Fitting a nanobody to an Aeromonas repeat protein

The surface this nanobody covers is a stretch of helices and connecting loops on a tetratricopeptide repeat protein from Aeromonas. It mixes exposed hydrophobic side chains with polar and charged ones. All structures and binding effects here are calculated, with none measured in a lab.

Target sequence: MEKDVGLFGELKGLAQLVGIGDVAKLVGEAAVETVTGKPIANERKELPSHAQAYAEKQYQLAMVTTERKQAMALLLDAAQLGHIEAQYQLGVQHQLNFDEINNAWIAANWYRRAAEQGHAMAQFSLAEMYHNGEGVNHDNKHAVKWYLLAAQKGLVEAQSSLAHMYVKGFGVNKDLPQAIFWYQKAAAQGDNNALDYLSRLR

Starting nanobody: QVQLQESGGGLVQAGGSLRLSCKASGISLRYYRNTWYRQAPGKERELVALIISSGVTRTVDSVKGRFTISRDNVQNTVYLEMNNLKPEDTAVYYCNARRSASGDDYWGQGTQVTVSS

Predicted complex (target, then binder):
Amino acid sequence: MEKDVGLFGELKGLAQLVGIGDVAKLVGEAAVETVTGKPIANERKELPSHAQAYAEKQYQLAMVTTERKQAMALLLDAAQLGHIEAQYQLGVQHQLNFDEINNAWIAANWYRRAAEQGHAMAQFSLAEMYHNGEGVNHDNKHAVKWYLLAAQKGLVEAQSSLAHMYVKGFGVNKDLPQAIFWYQKAAAQGDNNALDYLSRLR
Amino acid sequence: QVQLQESGGGLVQAGGSLRLSCKASGISLRYYRNTWYRQAPGKERELVALIISSGVTRTVDSVKGRFTISRDNVQNTVYLEMNNLKPEDTAVYYCNARRSASGDDYWGQGTQVTVSS
């Protein structure tokens, strides 16, 4: 599943180092799939090791850069090359920028890229956006899907949120045994919402 | 009926600390983007810190390292912990809760923070 997301087909030179967004700018995403007769993901090869090292370097530099615009540019470099944590962080930065047009939609798209590569916190963040209708149309069924993936990876926030979805019947049928199961998982990790819910059953 | 009730403001010496609270009723803050704003006399209201539904936070550069926003979903309360206060932090501080899906945009009444030199 996770191996089927993220990276596009292999291209050499500077264009490959800047990720699929820049390649698509040159030739178009639809044109690549249409001309080759193949999905981009099926022909995808991992980026060359120097491109991965460059993406990691840009990410590390962003983490120590105090000027926000410069830090964002460094994150973008890494994220466009498929760097998973950079994609998640870029989603966070756009979601936190309330006043700019389309920031929530941009955040959801970056979270989706990281989430499709198995990033648990990005999966949780995308689920939250579907549940709240932020940057995407409100959709509790999609929210439950992403919560479940993150919860199965042990993310306590997702376990607690998924349990709540079962309590309320949001995107799933009400199922109190399932809610208790996931709250027990979250409580074992010290989640206060889960501890509070379970304490009321006694 | 939805209410946001700020508390914890007051007079404090420069270098001191305050903790502002914003307790909500009628909504569950867990689903909201929560923001602290401040407005000094004669100035426009400005964002200070925010926390989104996932729990991720941001503070503006002028208070970075001094102010911390947090949320307690069980208590249904958002906090602004303010340390190393400066006279320029003097303002009325407002709590806001916003949710895109419903178009909700709720404001508290504000609490005064005054920092003396």
């Amino acid at each position: 599943m996770e191996k089927d997301v993220g990276l596009f087909g292999e291209l050499k030179g500077l264009a490959q180092l800047v990720g699929i967004g820049d390649v698509a700018k040159l030739v178009g995403e639809a044109a690549v799939e249409t001309v080759t007769g193949k999905p981009i993901a099926n022909e995808r090869k991992e980026l060359p090791s120097h491109a991965q090292a460059y993406a990691e370097k840009q990410y590390q530099l962003a983490m120590v850069t105090t000027e926000r615009k410069q830090a964002m540019a460094l994150l973008l470099d890494a994220a466009q090359l498929g760097h998973i944590e950079a994609q998640y962080q870029l989603g966070v930065q756009h979601q936190l920028n309330f006043d700019e047009i389309n920031n929530a939609w941009i955040a959801a798209n970056w979270y989706r890229r990281a989430a499709e590569q198995g990033h648990a916190m990005a999966q949780f963040s995308l689920a939250e956006m579907y549940h709240n209708g932020e940057g995407v149309n409100h959709d509790n069924k999609h929210a439950v899907k992403w919560y479940l993936l993150a919860a199965q990876k042990g993310l306590v926030e997702a376990q607690s949120s998924l349990a709540h979805m079962y309590v309320k019947g949001f995107g799933v049928n009400k199922d109190l045994p399932q809610a208790i199961f996931w709250y027990q998982k979250a409580a074992a990790q010290g989640d206060n919402n889960a501890l509070d819910y379970l304490s009321r059953l006694r | 009926q939805v209410q946001l009730q700020e508390s914890g403001g007051g007079l404090v010496q420069a270098g001191g600390s305050l903790r502002l609270s914003c307790k909500a009723s009628g909504i569950s803050l867990r689903y909201y983007r929560n923001t602290w704003y401040r407005q000094a006399p004669g100035k426009e209201r400005e964002l200070v810190a925010l926390i989104i539904s996932s729990g991720v936070t941001r503070t503006v550069d002028s208070v970075k390292g001094r102010f911390t926003i947090s949320r307690d979903n069980v208590q249904n309360t958002v906090y602004l912990e303010m340390n190393n206060l400066k006279p320029e932090d003097t303002a009325v501080y407002y709590c806001n809760a916003r949710r895109s899906a419903s178009g909700d945009d709720y404001w508290g009444q504000g609490t005064q923070v005054t920092v003396s030199s």

Numbering runs sequentially along each chain, without an antibody scheme. Mutations are always in the binder, and the residues they contact belong to the target. Each variant is built on the reference, the best design so far, which changes only when a variant beats it.

In CDR2, S54 rests against target F124, while R99 in CDR3 grazes H131 and N132. Would S54F+R99S hold the target more firmly? Prediction: no, less firmly. No reliable binding pose emerges, so contacts cannot explain the loss.

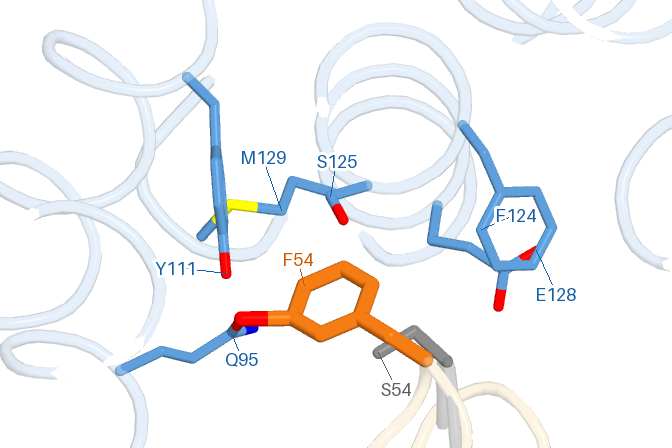
S54F near target F124, S125 and E128, with the old side chain gray, the new one orange and target residues blue. Here and below, any dashes link polar atoms that lie close in one sampled model; the text goes by what most predictions agree on, which may be fewer bonds.

Also in CDR2, L50 and I52 lie against target L96, and I52 meets Q95 too. Does L50F+I52Y compromise binding? Prediction: yes. The pose is again uncertain, though two aromatic rings may simply be too bulky here.

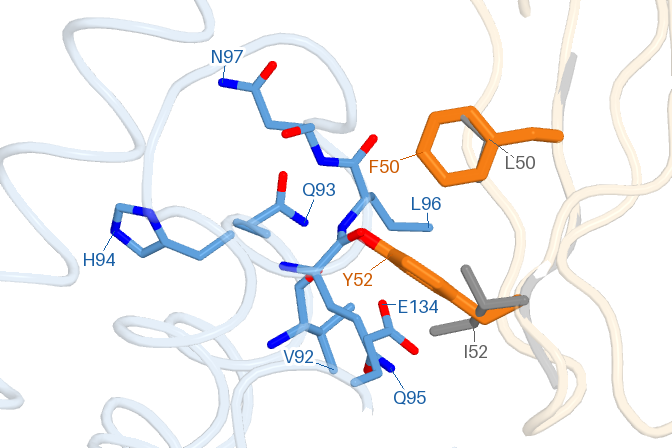
L50F+I52Y laid onto the earlier design's pose, near target Q95, L96 and N97.

V56 is another CDR2 residue touching target L96. Does V56A improve binding? Prediction: yes, greatly. Alanine keeps that contact, and binder R33 gains a hydrogen bond to the N97 backbone. The smaller side chain may let the binder settle closer. This variant becomes the reference.

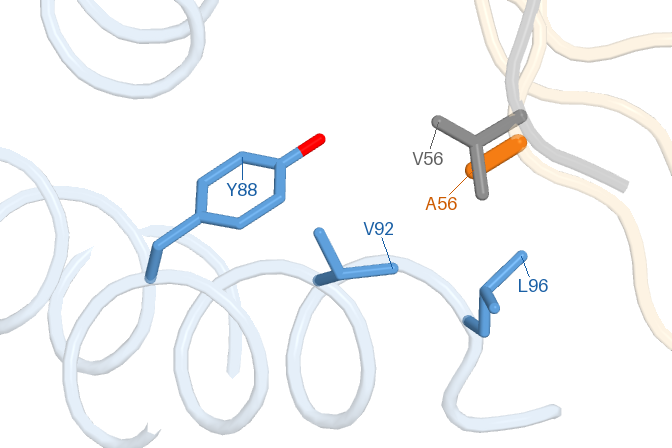
V56A beside target V92 and L96.

R33 in CDR1 hydrogen-bonds to the target backbone at Q95 and N97 and forms a salt bridge with E100. R58 in CDR2 bonds to the L96 backbone and lies against R68, L96 and F98. True or false: R33L+R58Q outperforms the reference. Prediction: false, it falls far short. There is no trustworthy pose, plausibly because two long hydrogen-bond donors go at once.

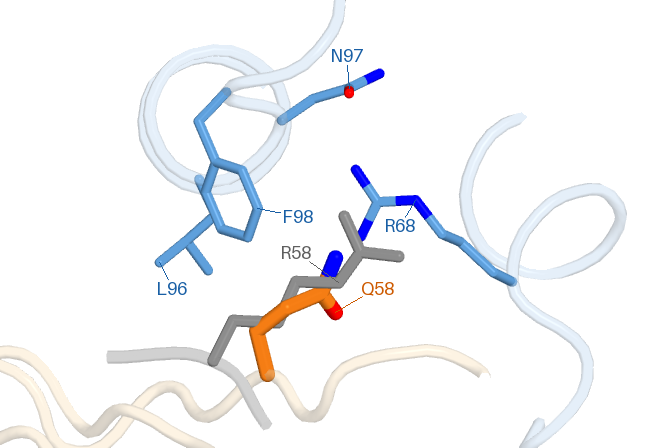
R58Q near target R68, L96 and F98.

S54 now only brushes the target around F124, and R58 spans R68, L96 and F98. What happens to binding with S54T+R58K? Prediction: it gets much weaker. Threonine meets F124, S125 and E128, and lysine keeps L96 and bonds to N97. However, binder positions 47, 58 and 60 all lose F98, which may outweigh those gains and a new contact with it from R33.

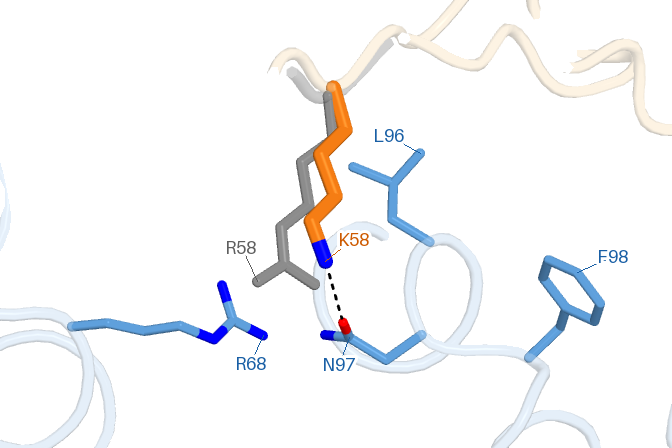
R58K near target R68, L96, N97 and F98.

R30 in CDR1 makes a salt bridge with target E128 and a hydrogen bond to S161, while S100 in CDR3 skims G133 and E134. Would R30L+S100D grip more firmly? Prediction: no, far less firmly. Leucine makes neither bond, and aspartate puts negative charge beside E134. Either could be costly.

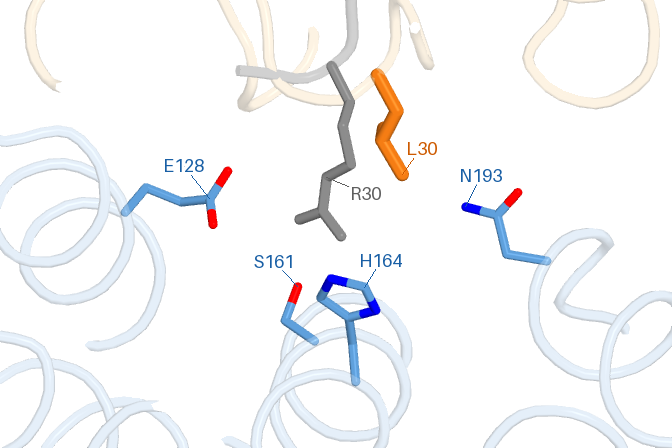
R30L near target E128, S161 and N193.

Y31 in CDR1 leans on target H131 and hydrogen-bonds to H164, and T57 in CDR2 hardly reaches L96. Does Y31I+T57M compromise binding? Prediction: no, it matches the reference, which stays. Both new side chains make only faint contact, but binder R99 gains a bond to the H131 backbone, perhaps offsetting the lost tyrosine contacts.

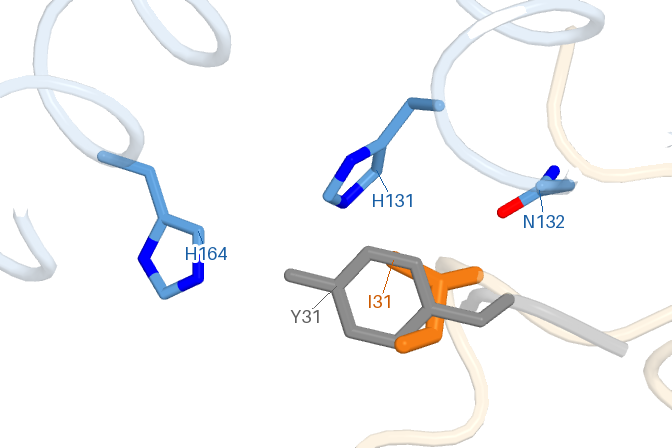
Y31I near target H131, N132 and H164.

L50 touches target L96 and F98, with T57 at the fringe of L96. Does L50G+T57S improve binding? Prediction: yes. Glycine scarcely meets F98, but binder R33, T35 and I52 now gather against that ring, although R58 leaves it and R33 loses two backbone bonds. Removing the leucine may make room for F98. Both mutations enter the reference.

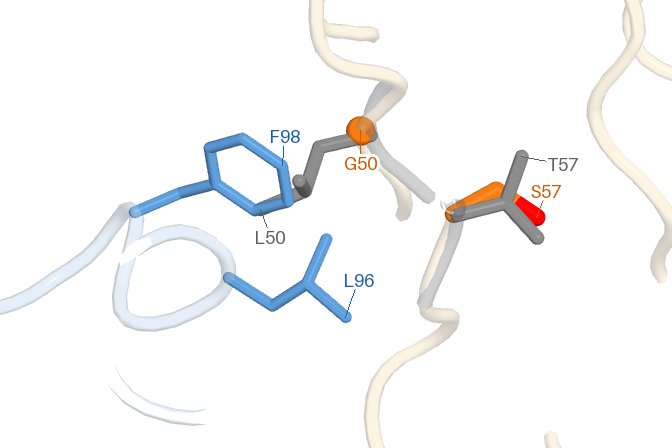
L50G+T57S near target L96 and F98.

G50 now just grazes target F98, while R58 contacts R68 and L96 and forms a salt bridge with D99. True or false: G50L+R58K beats the reference. Prediction: false, by a wide margin. Leucine touches F98 as binder T35 and I52 lose it, and lysine keeps only L96. Refilling the space and losing arginine's reach could both contribute.

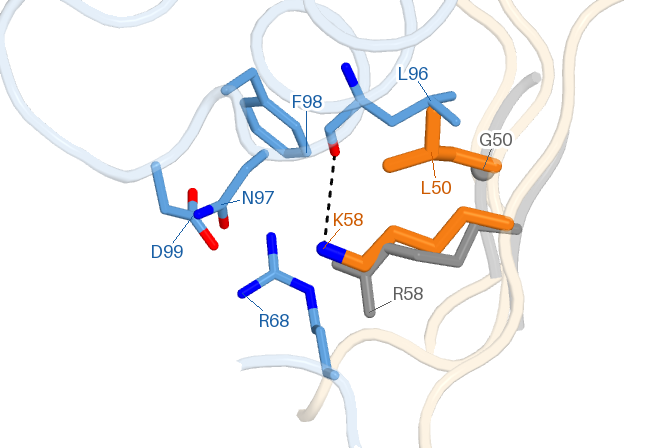
G50L+R58K near target R68, L96, F98 and D99.

In CDR2, I51 has only a glancing contact with target F98, and S53 hydrogen-bonds to E128. What happens with I51V+S53D? Prediction: binding weakens sharply. Valine remains peripheral. Aspartate bonds to N132 but sits near E128 and E134, where like charges probably repel.

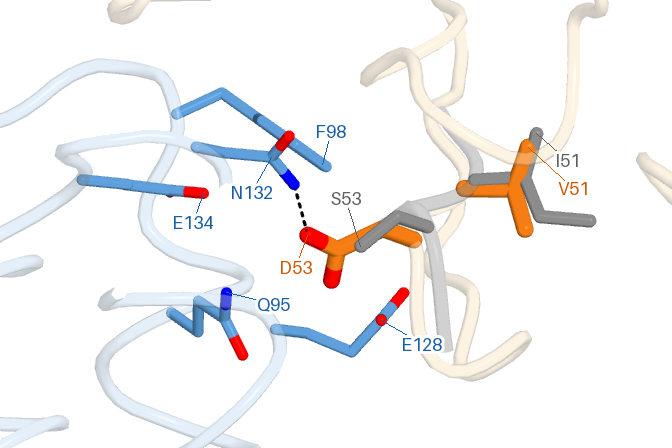
I51V+S53D near target F98, E128, N132 and E134.

Would I51V alone, at the edge of target F98, give a firmer hold? Prediction: no, about as firm as before. The contact stays marginal and the reference is unchanged. This points to S53D as the cause of the previous loss.

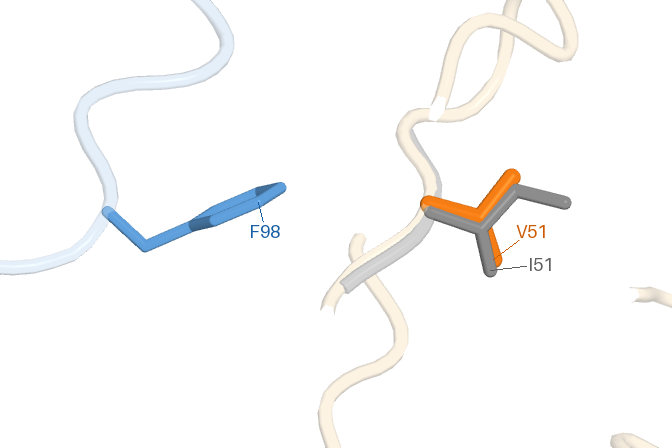
I51V near target F98.

G50 lightly touches target F98, as S100 does N132, G133 and E134. Does G50A+S100N compromise binding? Prediction: yes, severely. Asparagine adds no contact. Alanine meets F98, but binder T35 loses that ring, A56 loses L96 and R58 no longer rests on R68. Even a methyl group may crowd this spot, though its effect is not isolated.

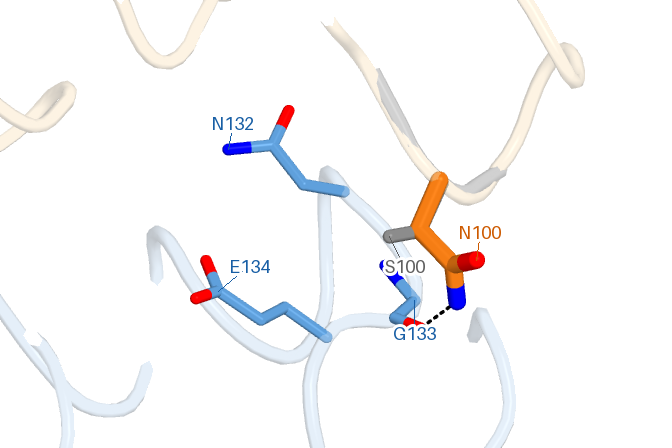
S100N near target N132, G133 and E134.

Y31 sits against target H131 and H164, bonding to the latter, and S53 bonds to E128. Does Y31K+S53T improve binding? Prediction: no, it makes it worse. Threonine keeps the E128 bond, but lysine makes little contact and binder R30 loses its bond to S161. A flexible, charged chain may be a poor partner for the histidines.

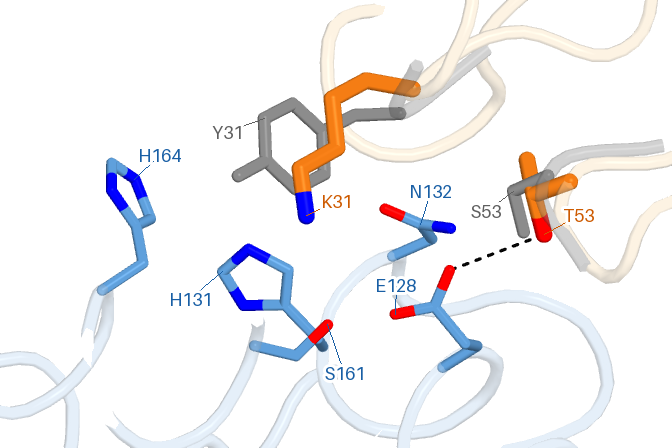
Y31K+S53T near target E128, H131 and H164.

S53 offers its hydroxyl to target E128. True or false: S53L outperforms the reference. Prediction: false, it underperforms. Leucine cannot make that hydrogen bond, and two CDR3 contacts, with H131 and H138, also disappear. The site seems to suit a small hydrogen-bond donor.

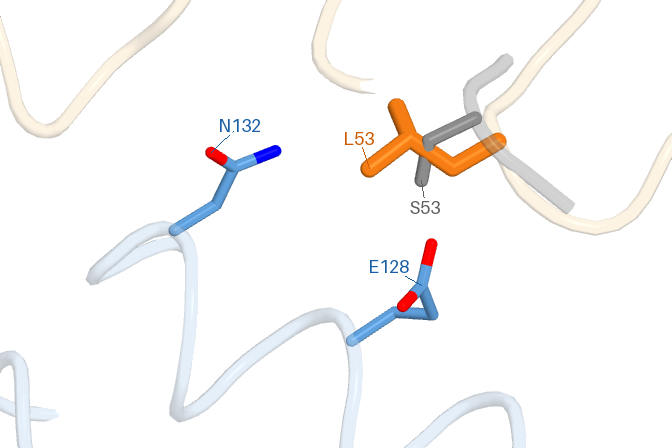
S53L near target E128 and N132.

R30 bonds to target E128 and S161, and R99 now bonds to H131 and N132. What happens with R30F+R99K? Prediction: binding weakens. Phenylalanine finds F124 and lysine stays against N132, but the polar bonds of both arginines vanish. Hydrophobic contact apparently does not make up for them.

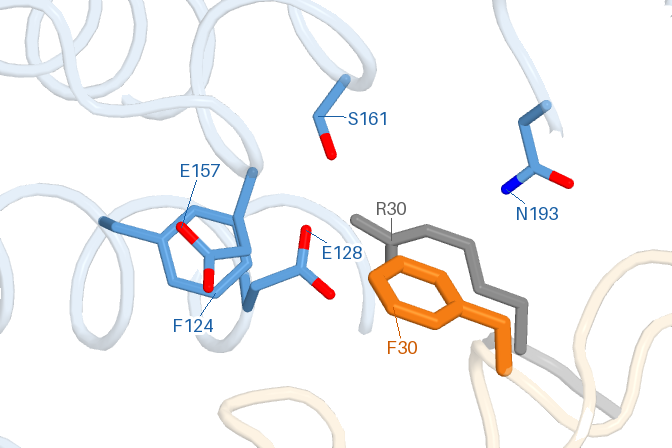
R30F near target F124, E128 and S161.

R30 and S53 both engage target E128. Would R30Q+S53F hold on more firmly? Prediction: no, less firmly. Glutamine bonds to N193 instead, and phenylalanine merely lies against E128. That carboxylate loses two polar partners, a likely penalty.

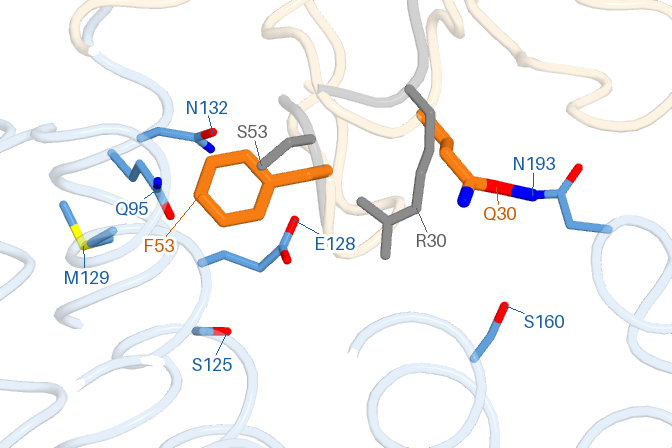
R30Q+S53F near target E128, N132 and N193.

R30 links target E128 and S161, while S100 skirts N132 to E134. Does R30W+S100A compromise binding? Prediction: yes. Tryptophan reaches H164 and alanine remains marginal, while binder S54 and A56 lose F124 and L96. The missing salt bridge is a plausible cause, shared by every replacement of R30.

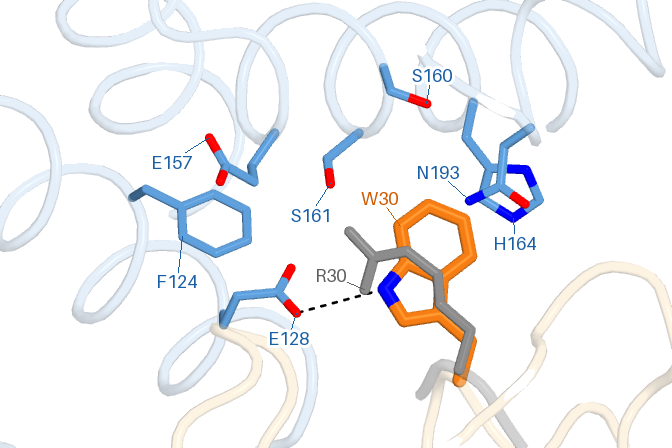
R30W near target E128, S161 and H164.

Y31 contacts target H131 and H164, with a hydrogen bond to H164, and S54 rests on F124. Does Y31F+S54T improve binding? Prediction: yes. Phenylalanine keeps both histidine contacts without the hydroxyl, and threonine spreads across F124, S125 and E128. The broader contact may help, though neither mutation is tested alone, and it suggests that R58K drove the earlier loss with S54T. Both are kept.

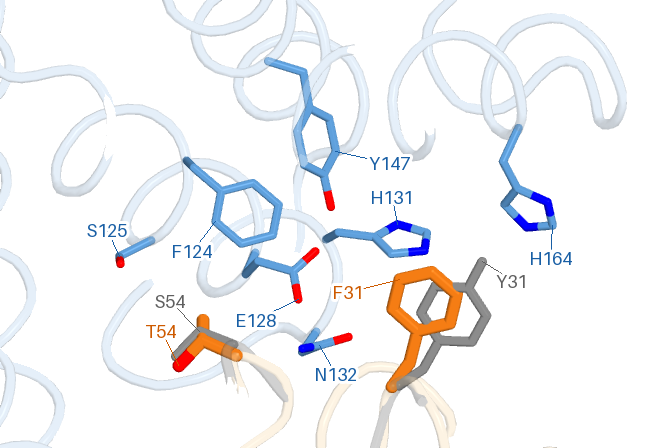
Y31F+S54T near target F124, S125, E128, H131 and H164.

This last variant is the best overall. It carries Y31F+L50G+S54T+V56A+T57S, has a confidently modelled interface and is predicted to bind far better than the starting nanobody.

Final sequence: QVQLQESGGGLVQAGGSLRLSCKASGISLRFYRNTWYRQAPGKERELVAGIISTGASRTVDSVKGRFTISRDNVQNTVYLEMNNLKPEDTAVYYCNARRSASGDDYWGQGTQVTVSS

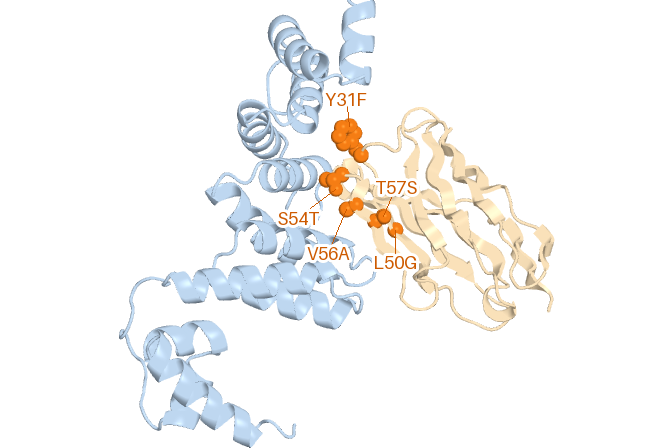
The final complex, with the target pale blue, the binder pale orange and side chains that differ from the start as orange spheres.

Around target L96 and F98, the predictions favor small binder residues: alanine at 56, the only gain traced to a single mutation, and glycine at 50, with R33, T35, L47 and I52 surrounding F98. They also favor arginine at 58, against L96 and its backbone, despite the like charge of target R68.

Around target E128, they favor binder R30 for the salt bridge and S53 as a small hydrogen-bond donor, with threonine alongside at 54. Phenylalanine at 31 suits target H131 and H164, although isoleucine is tolerated in one pairing, and binder R99 and A101 secure N132.

The changes to avoid, as modelled, are added bulk at binder positions 50 and 53, acidic side chains near target E128 and E134, and replacement of the interface arginines, even by lysine. Most of this evidence comes from paired mutations, so the overall pattern is firmer than the verdict on any one residue.